User: The target is dipeptidase E from Actinomycetes: MNGRVFLAGGGGPEDSQPLDVEFARAVGGGPLSYWPVAMEPDRHAECQAWIHQVFDPLGVRDIRMWTGEEELSLPDYRGIYIGGGNTYRLLSLVRRWGLLEPLRAYVAAGGVVLGGSAGAALLGADINTVAHLDRNDVKLTETGGADLAAGHGIFVHHRDSDLPREMVWAATYHRPVLALTERANVIVSGNAVTAVGPEPALVVTPGGRRKLAPGTTSYAGSPA
The starting binder is a nanobody: QVQLQESGGGLVQPGGSLRLSCAASGFTFSKYPMHWVRQAPEKGLEWVSTISPDDGSTFYKDSVKGRFTVSRDNAKNTLYLQMNSLKPEDAAQYYCARPRRRSENGFYRGQGTQVTVSS

Computed backbone of the complex, before any changes:
Amino acid sequence: MNGRVFLAGGGGPEDSQPLDVEFARAVGGGPLSYWPVAMEPDRHAECQAWIHQVFDPLGVRDIRMWTGEEELSLPDYRGIYIGGGNTYRLLSLVRRWGLLEPLRAYVAAGGVVLGGSAGAALLGADINTVAHLDRNDVKLTETGGADLAAGHGIFVHHRDSDLPREMVWAATYHRPVLALTERANVIVSGNAVTAVGPEPALVVTPGGRRKLAPGTTSYAGSPA
Amino acid sequence: QVQLQESGGGLVQPGGSLRLSCAASGFTFSKYPMHWVRQAPEKGLEWVSTISPDDGSTFYKDSVKGRFTVSRDNAKNTLYLQMNSLKPEDAAQYYCARPRRRSENGFYRGQGTQVTVSS
């Protein structure tokens, strides 16, 4: 059974309610592994309060924060939430702890993972999709992501003015793009990409863009 | 600008009650879930309660269930927290909060109001 990867375009909880509801159903009561590591450690207590205000109302109360200070066994968790912040910081820590391959294995085994903003970009092909948004203060040179989004690079916080950048990226890296406004959310399972809404997701190639309306599914890896 | 201003804190004895208020401005209050969070000395920020904008559903941290009641008045852009049967462990700075975007995982909040519980 294929796992599912939940990608949020970076808005507030009010902008991703349908996605959060579906993720909460998959996770149930938990335990949920929450990764706030895209944020600096002095922000982690606030991040913990933030994740509870999202998921306690949805019935996910057993939320265990991982800050990189202890060994983490992913199969012990019903789901993983990868939080927002600086994406280069996030990937640097994920690589330092050797978590990219365990994350891929977790999803291959049926696990569910939600990435919000930085977390969404991490779950794509390469985090260099955020170079216009995030500073690379950690001087990370290897920017390959988990590549769990059906081959797509993930652009979050999408605005129409980003379309040329996204098309150039797709041409440069020979990968399609999922471009997500702050109100666009998708679920990826295998090669299936389903737009959850409330706004359409965009599939971007070197030749242009195509809207994926809420409730519709696009299948990657089947080019014309 | 999102502005939140908390009031109603004070000193009470264990078992006492307080009612906190929060005046909101700079956003469409009725469209947002609103929250109470608190911070005790040398502790991190802790989520306490949420009230939904849609149906007014309320949610509480387990340690305050049955003692605290959150409510809202959308016509007055005001959030309330009724705190009963207060315990020393409830002593904290209490903040009215609106969640920030998931790129930040934080809150808009005011300066807070202090609740002190002592005999």
Numbering sequentially along each chain, where do they meet?

Advisor: The binder's CDR3 reaches between the target's glycine-rich loops, around G11 and G84, and a helix bearing W50 and Q53. The binder's framework also rests on that helix. All structures and binding effects here are computed rather than measured. Each trial is compared with the template, the best design so far.

User: Binder Y32 in CDR1 rests against target E14, and S103 in CDR3 shares a backbone hydrogen bond with target G85. Is Y32H with S103T an upgrade?

Advisor: No, a large predicted downgrade, with no reliable binding geometry. Threonine's extra methyl might crowd the target loop, but neither change is tested alone.

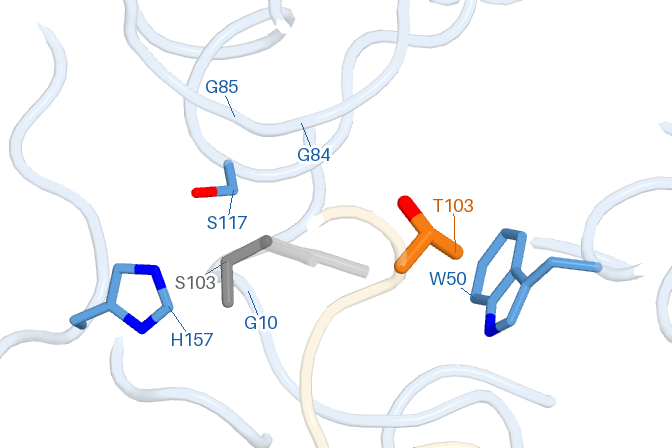
S103T overlaid on the template's pose near target G85 and S117, with the old side chain gray, the new orange and target residues blue. Here and below, any dashes link polar atoms that lie close in one sampled model; the text follows the consensus of the predictions, so the two can differ.

User: In CDR3, binder E104 hydrogen-bonds through its backbone to target R43. Is binding enhanced by E104D?

Advisor: Yes, enhanced in the prediction, and this becomes the template. D104 keeps that bond and meets target M39. Elsewhere, binder W47 reaches target P57, and binder D62 forms a salt bridge with target R61. The shorter acid may fit more snugly while keeping the charge.

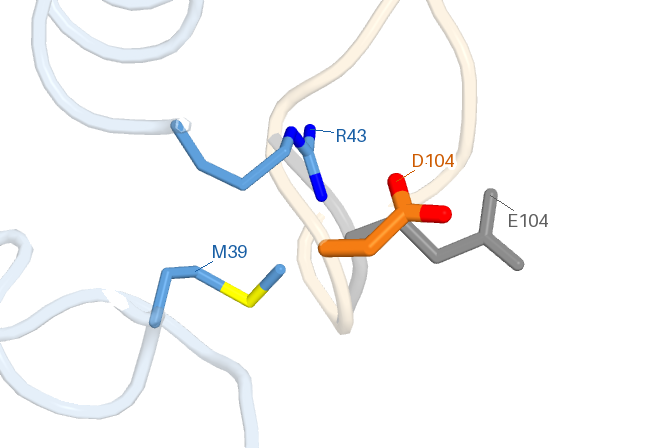
E104D beside target M39 and R43.

User: Binder R101 in CDR3 lies against target G11 and salt-bridges to target E182. True or false: R101I would boost affinity.

Advisor: False; predicted affinity falls sharply, and no convincing complex emerges. Isoleucine probably lacks both the reach and the charge to pair with that glutamate.

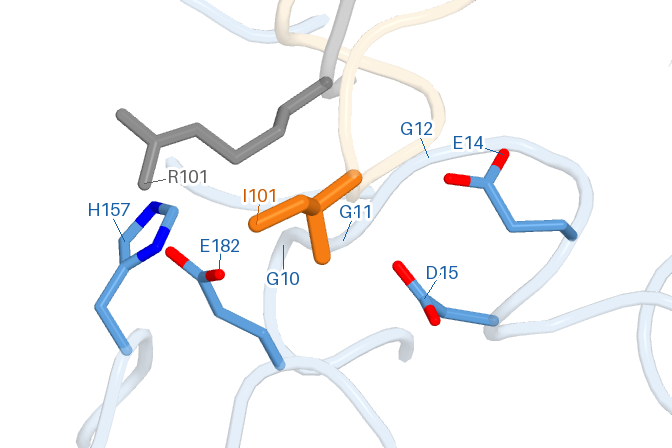
R101I overlaid on the template's pose near target G11 and E182.

User: Binder S103 bonds to target G85, while N105 in CDR3 touches target C47 and W50 and hydrogen-bonds to target Y34 and G84. Does S103D with N105F weaken or strengthen the grip?

Advisor: It is predicted to weaken it greatly, leaving the binder's placement uncertain. A buried charge or an oversized ring could be responsible.

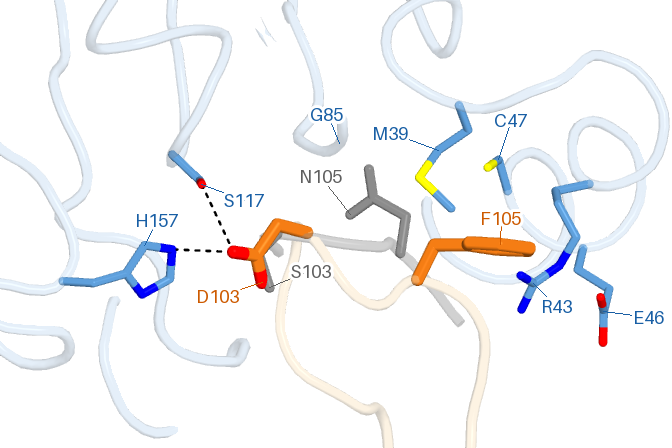
S103D and N105F near target C47, G85 and S117.

User: Binder D104 contacts target M39 and R43, and the backbone of G106 in CDR3 bonds to target W50. Would D104E with G106F hurt how the binder sticks?

Advisor: Yes, it's predicted to hurt badly, with no dependable arrangement. The starting binder docks with glutamate at 104, so crowding by phenylalanine is the likelier cause, though it isn't isolated.

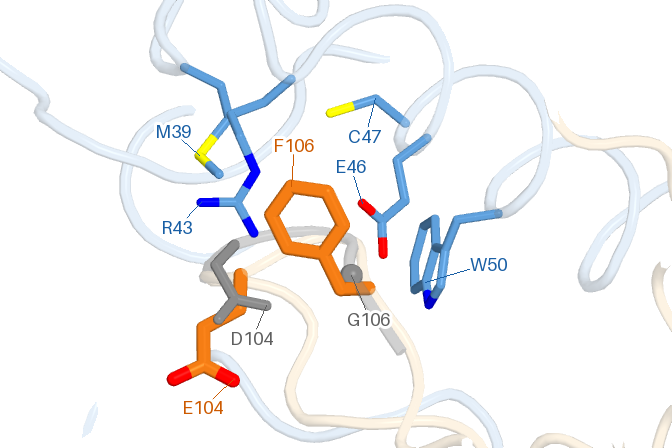
D104E and G106F near target R43, E46 and W50.

User: Binder N105 touches target C47 and W50 and bonds to target Y34 and G84. What verdict would you give N105A?

Advisor: Favourable; predicted binding goes up, and the template now carries E104D and N105A. Alanine gives up the side-chain hydrogen bonds but still touches target C47 and W50. Its backbone bonds to target R43, replacing the bond from D104's backbone. Binder R101 also meets target G12, while binder W47 leaves target P57. Perhaps a small residue suits this cramped spot, where asparagine's bonds may not repay the cost of burying it.

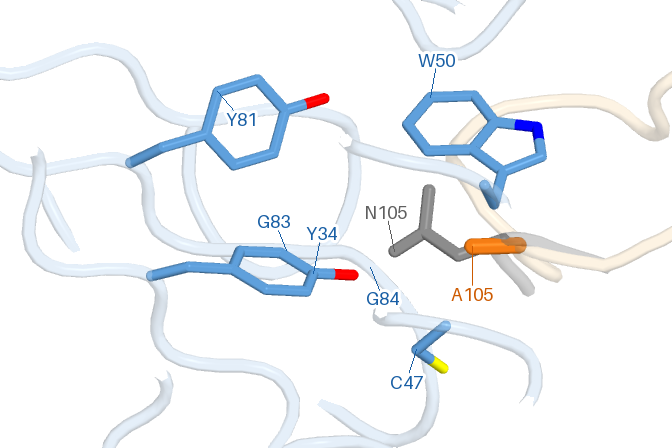
N105A among target Y34, C47, W50 and G84.

User: Binder T50 in CDR2 only grazes target Q53, and G106 brushes target R43, E46 and W50. Is T50L with G106N an upgrade?

Advisor: No, a large computed downgrade. L50 meets target D56 and P57, and N106's backbone bonds to target W50. However, binder H35 loses its hydrogen bond to target Q53, and binder F59 leaves target P57. Added bulk at either position may displace better contacts.

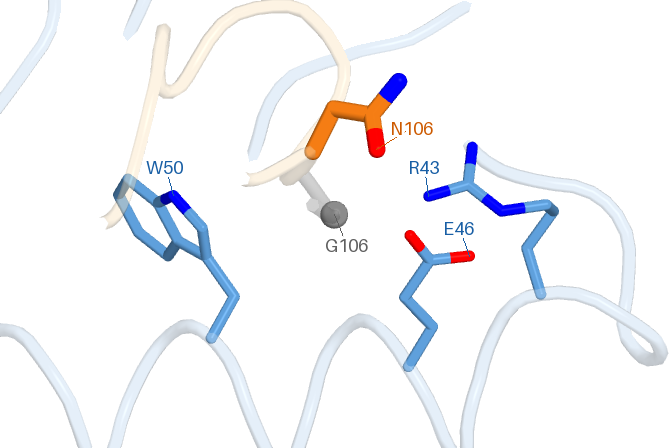
G106N beside target R43, E46 and W50.

User: Binder R102 in CDR3 nestles against target A8, G10, W50 and G116, hydrogen-bonds to target G11, S16, Y81 and G84, and salt-bridges to target D20. Is binding enhanced by R102H?

Advisor: No, predicted binding is greatly diminished, and no trustworthy pose remains. Histidine, shorter and mostly neutral, probably cannot span this pocket to reach the aspartate.

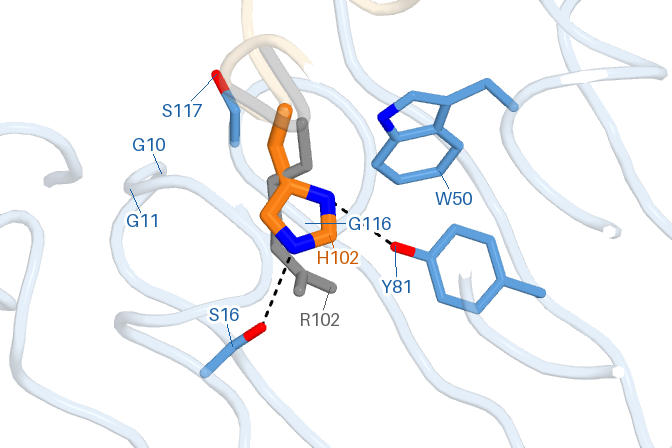
R102H among target G11, S16, W50 and Y81.

User: In CDR3, binder R100 hydrogen-bonds to target W50 through its backbone. True or false: R100F would boost affinity.

Advisor: False; modelled affinity drops steeply. That bond survives, but binder R101 loses packing against target G12 and E182, and the backbone bond to target R43 shifts from A105 to D104. Arginine may help shape the loop for its neighbours.

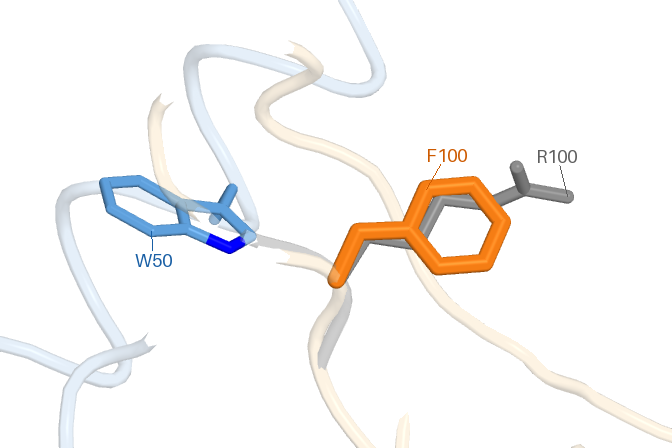
R100F beside target W50.

User: Does R100G, removing the side chain at that same backbone contact with target W50, weaken or strengthen the grip?

Advisor: It is expected to weaken it severely, and the binder finds no clear seat. Glycine may loosen the loop, but since phenylalanine also fares poorly, bulk alone seems insufficient here.

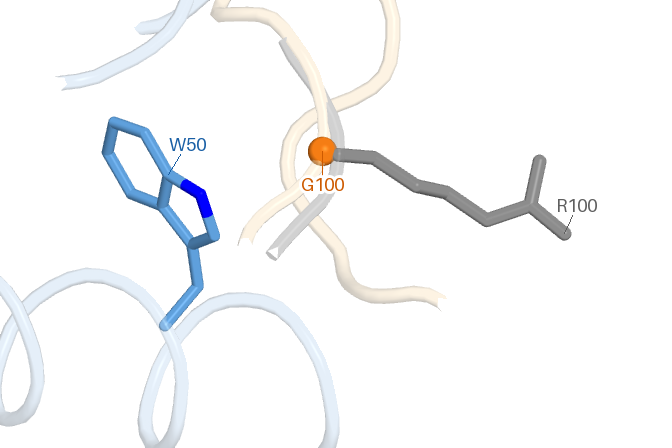
R100G beside target W50.

User: Binder R101 pairs with target E182, and R102 reaches into the pocket to target D20. Would R101P with R102Y hurt binding?

Advisor: Yes, it's predicted to hurt greatly, with no credible docking. Both positive charges disappear, and proline may also distort the backbone.

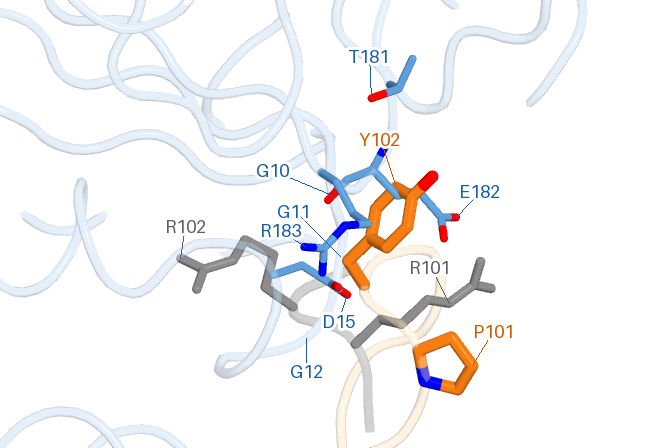
R101P and R102Y overlaid on the template's pose near target G11 and E182.

User: Binder F59 in CDR2 leans on target P57, and D104 now salt-bridges to target R43. What is your verdict on F59Y with D104E?

Advisor: Unfavourable; computed binding goes down. Y59 still touches the proline, but E104 makes a backbone hydrogen bond to target R43 in place of the salt bridge. That fits the earlier preference for aspartate, although tyrosine's share is unknown.

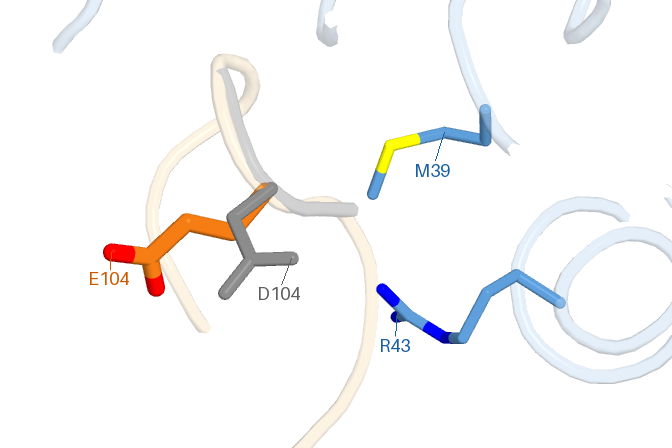
D104E beside target M39 and R43.

User: Binder R101 and R102 hold the salt bridges to target E182 and D20. Is R101K with R102S an upgrade?

Advisor: No, a large predicted downgrade, without a well-defined complex. Serine probably leaves the pocket unfilled. Lysine keeps a positive charge, but this pair cannot show whether it would suffice alone.

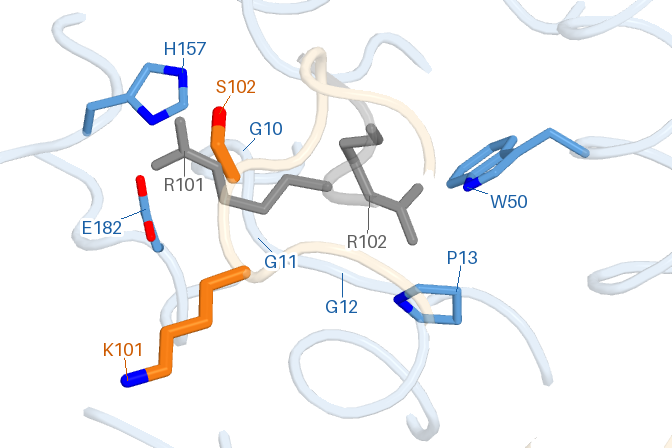
R101K and R102S overlaid on the template's pose near target G11, W50 and E182.

User: Binder Y32 touches target E14, while A105 touches target C47 and W50 and bonds to target R43. Is binding enhanced by Y32N with A105S?

Advisor: Yes, predicted binding is enhanced, and both changes join the template. N32 only skims target E14. S105 stays against target C47 and W50, and the backbone bond to target R43 returns to D104. Binder R102 loses its contacts with target A8 and S16. These contacts don't clearly explain the gain, and neither change can be credited alone.

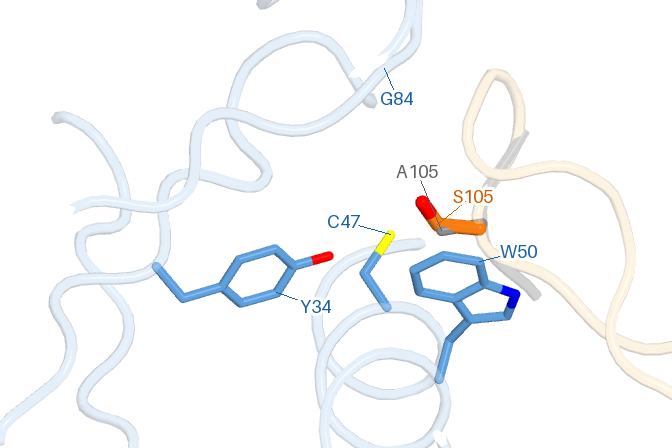
A105S among target Y34, C47, W50 and G84.

User: Binder R101 still touches target G11 and pairs with target E182. True or false: R101Y would boost affinity.

Advisor: False; expected affinity falls a long way, and the placement is unreliable. Like isoleucine, tyrosine cannot form the salt bridge, which suggests that charge matters here.

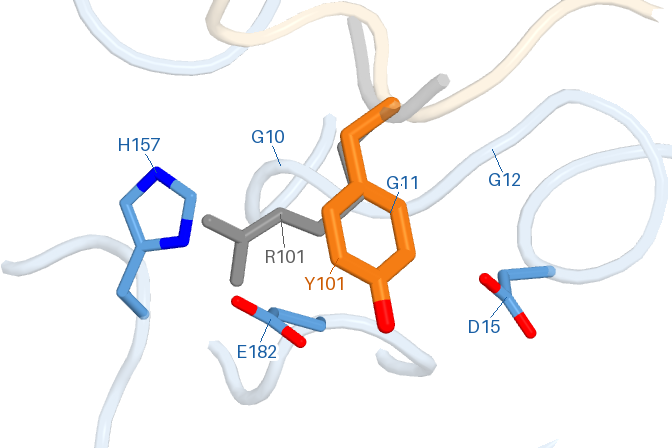
R101Y overlaid on the template's pose near target G11 and E182.

User: Which design comes out best?

Advisor: The one carrying Y32N, E104D and N105S relative to the start. It is predicted to bind far better, with a confidently modelled interface: QVQLQESGGGLVQPGGSLRLSCAASGFTFSKNPMHWVRQAPEKGLEWVSTISPDDGSTFYKDSVKGRFTVSRDNAKNTLYLQMNSLKPEDAAQYYCARPRRRSDSGFYRGQGTQVTVSS

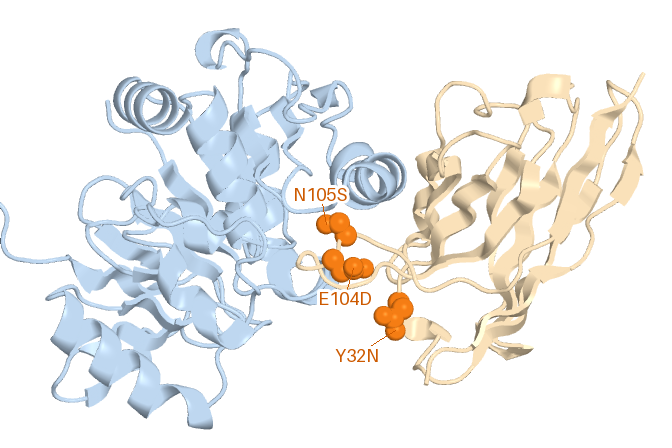
The final complex, with the target pale blue, the binder pale orange and side chains that differ from the start as orange spheres.

User: What does this target want from a binder?

Advisor: The predictions favour three consecutive arginines in CDR3. R102 fills the pocket leading to target D20, R101 pairs with target E182, and R100 may support the loop. They also favour a short acid at binder position 104, facing target R43, and a small residue such as alanine or serine at 105, against target C47 and W50.

Around this core, binder H35, L45, W47, P99 and F107 cover the target helix, and binder D62 pairs with target R61, though none of these positions is varied. Binder F59 rests on target P57, while the ring at binder position 32 appears dispensable.

Avoid replacing the three arginines, since every variant that does so is predicted to bind far worse. Larger side chains at binder T50, S103 and G106 also look risky, although that evidence comes only from paired changes.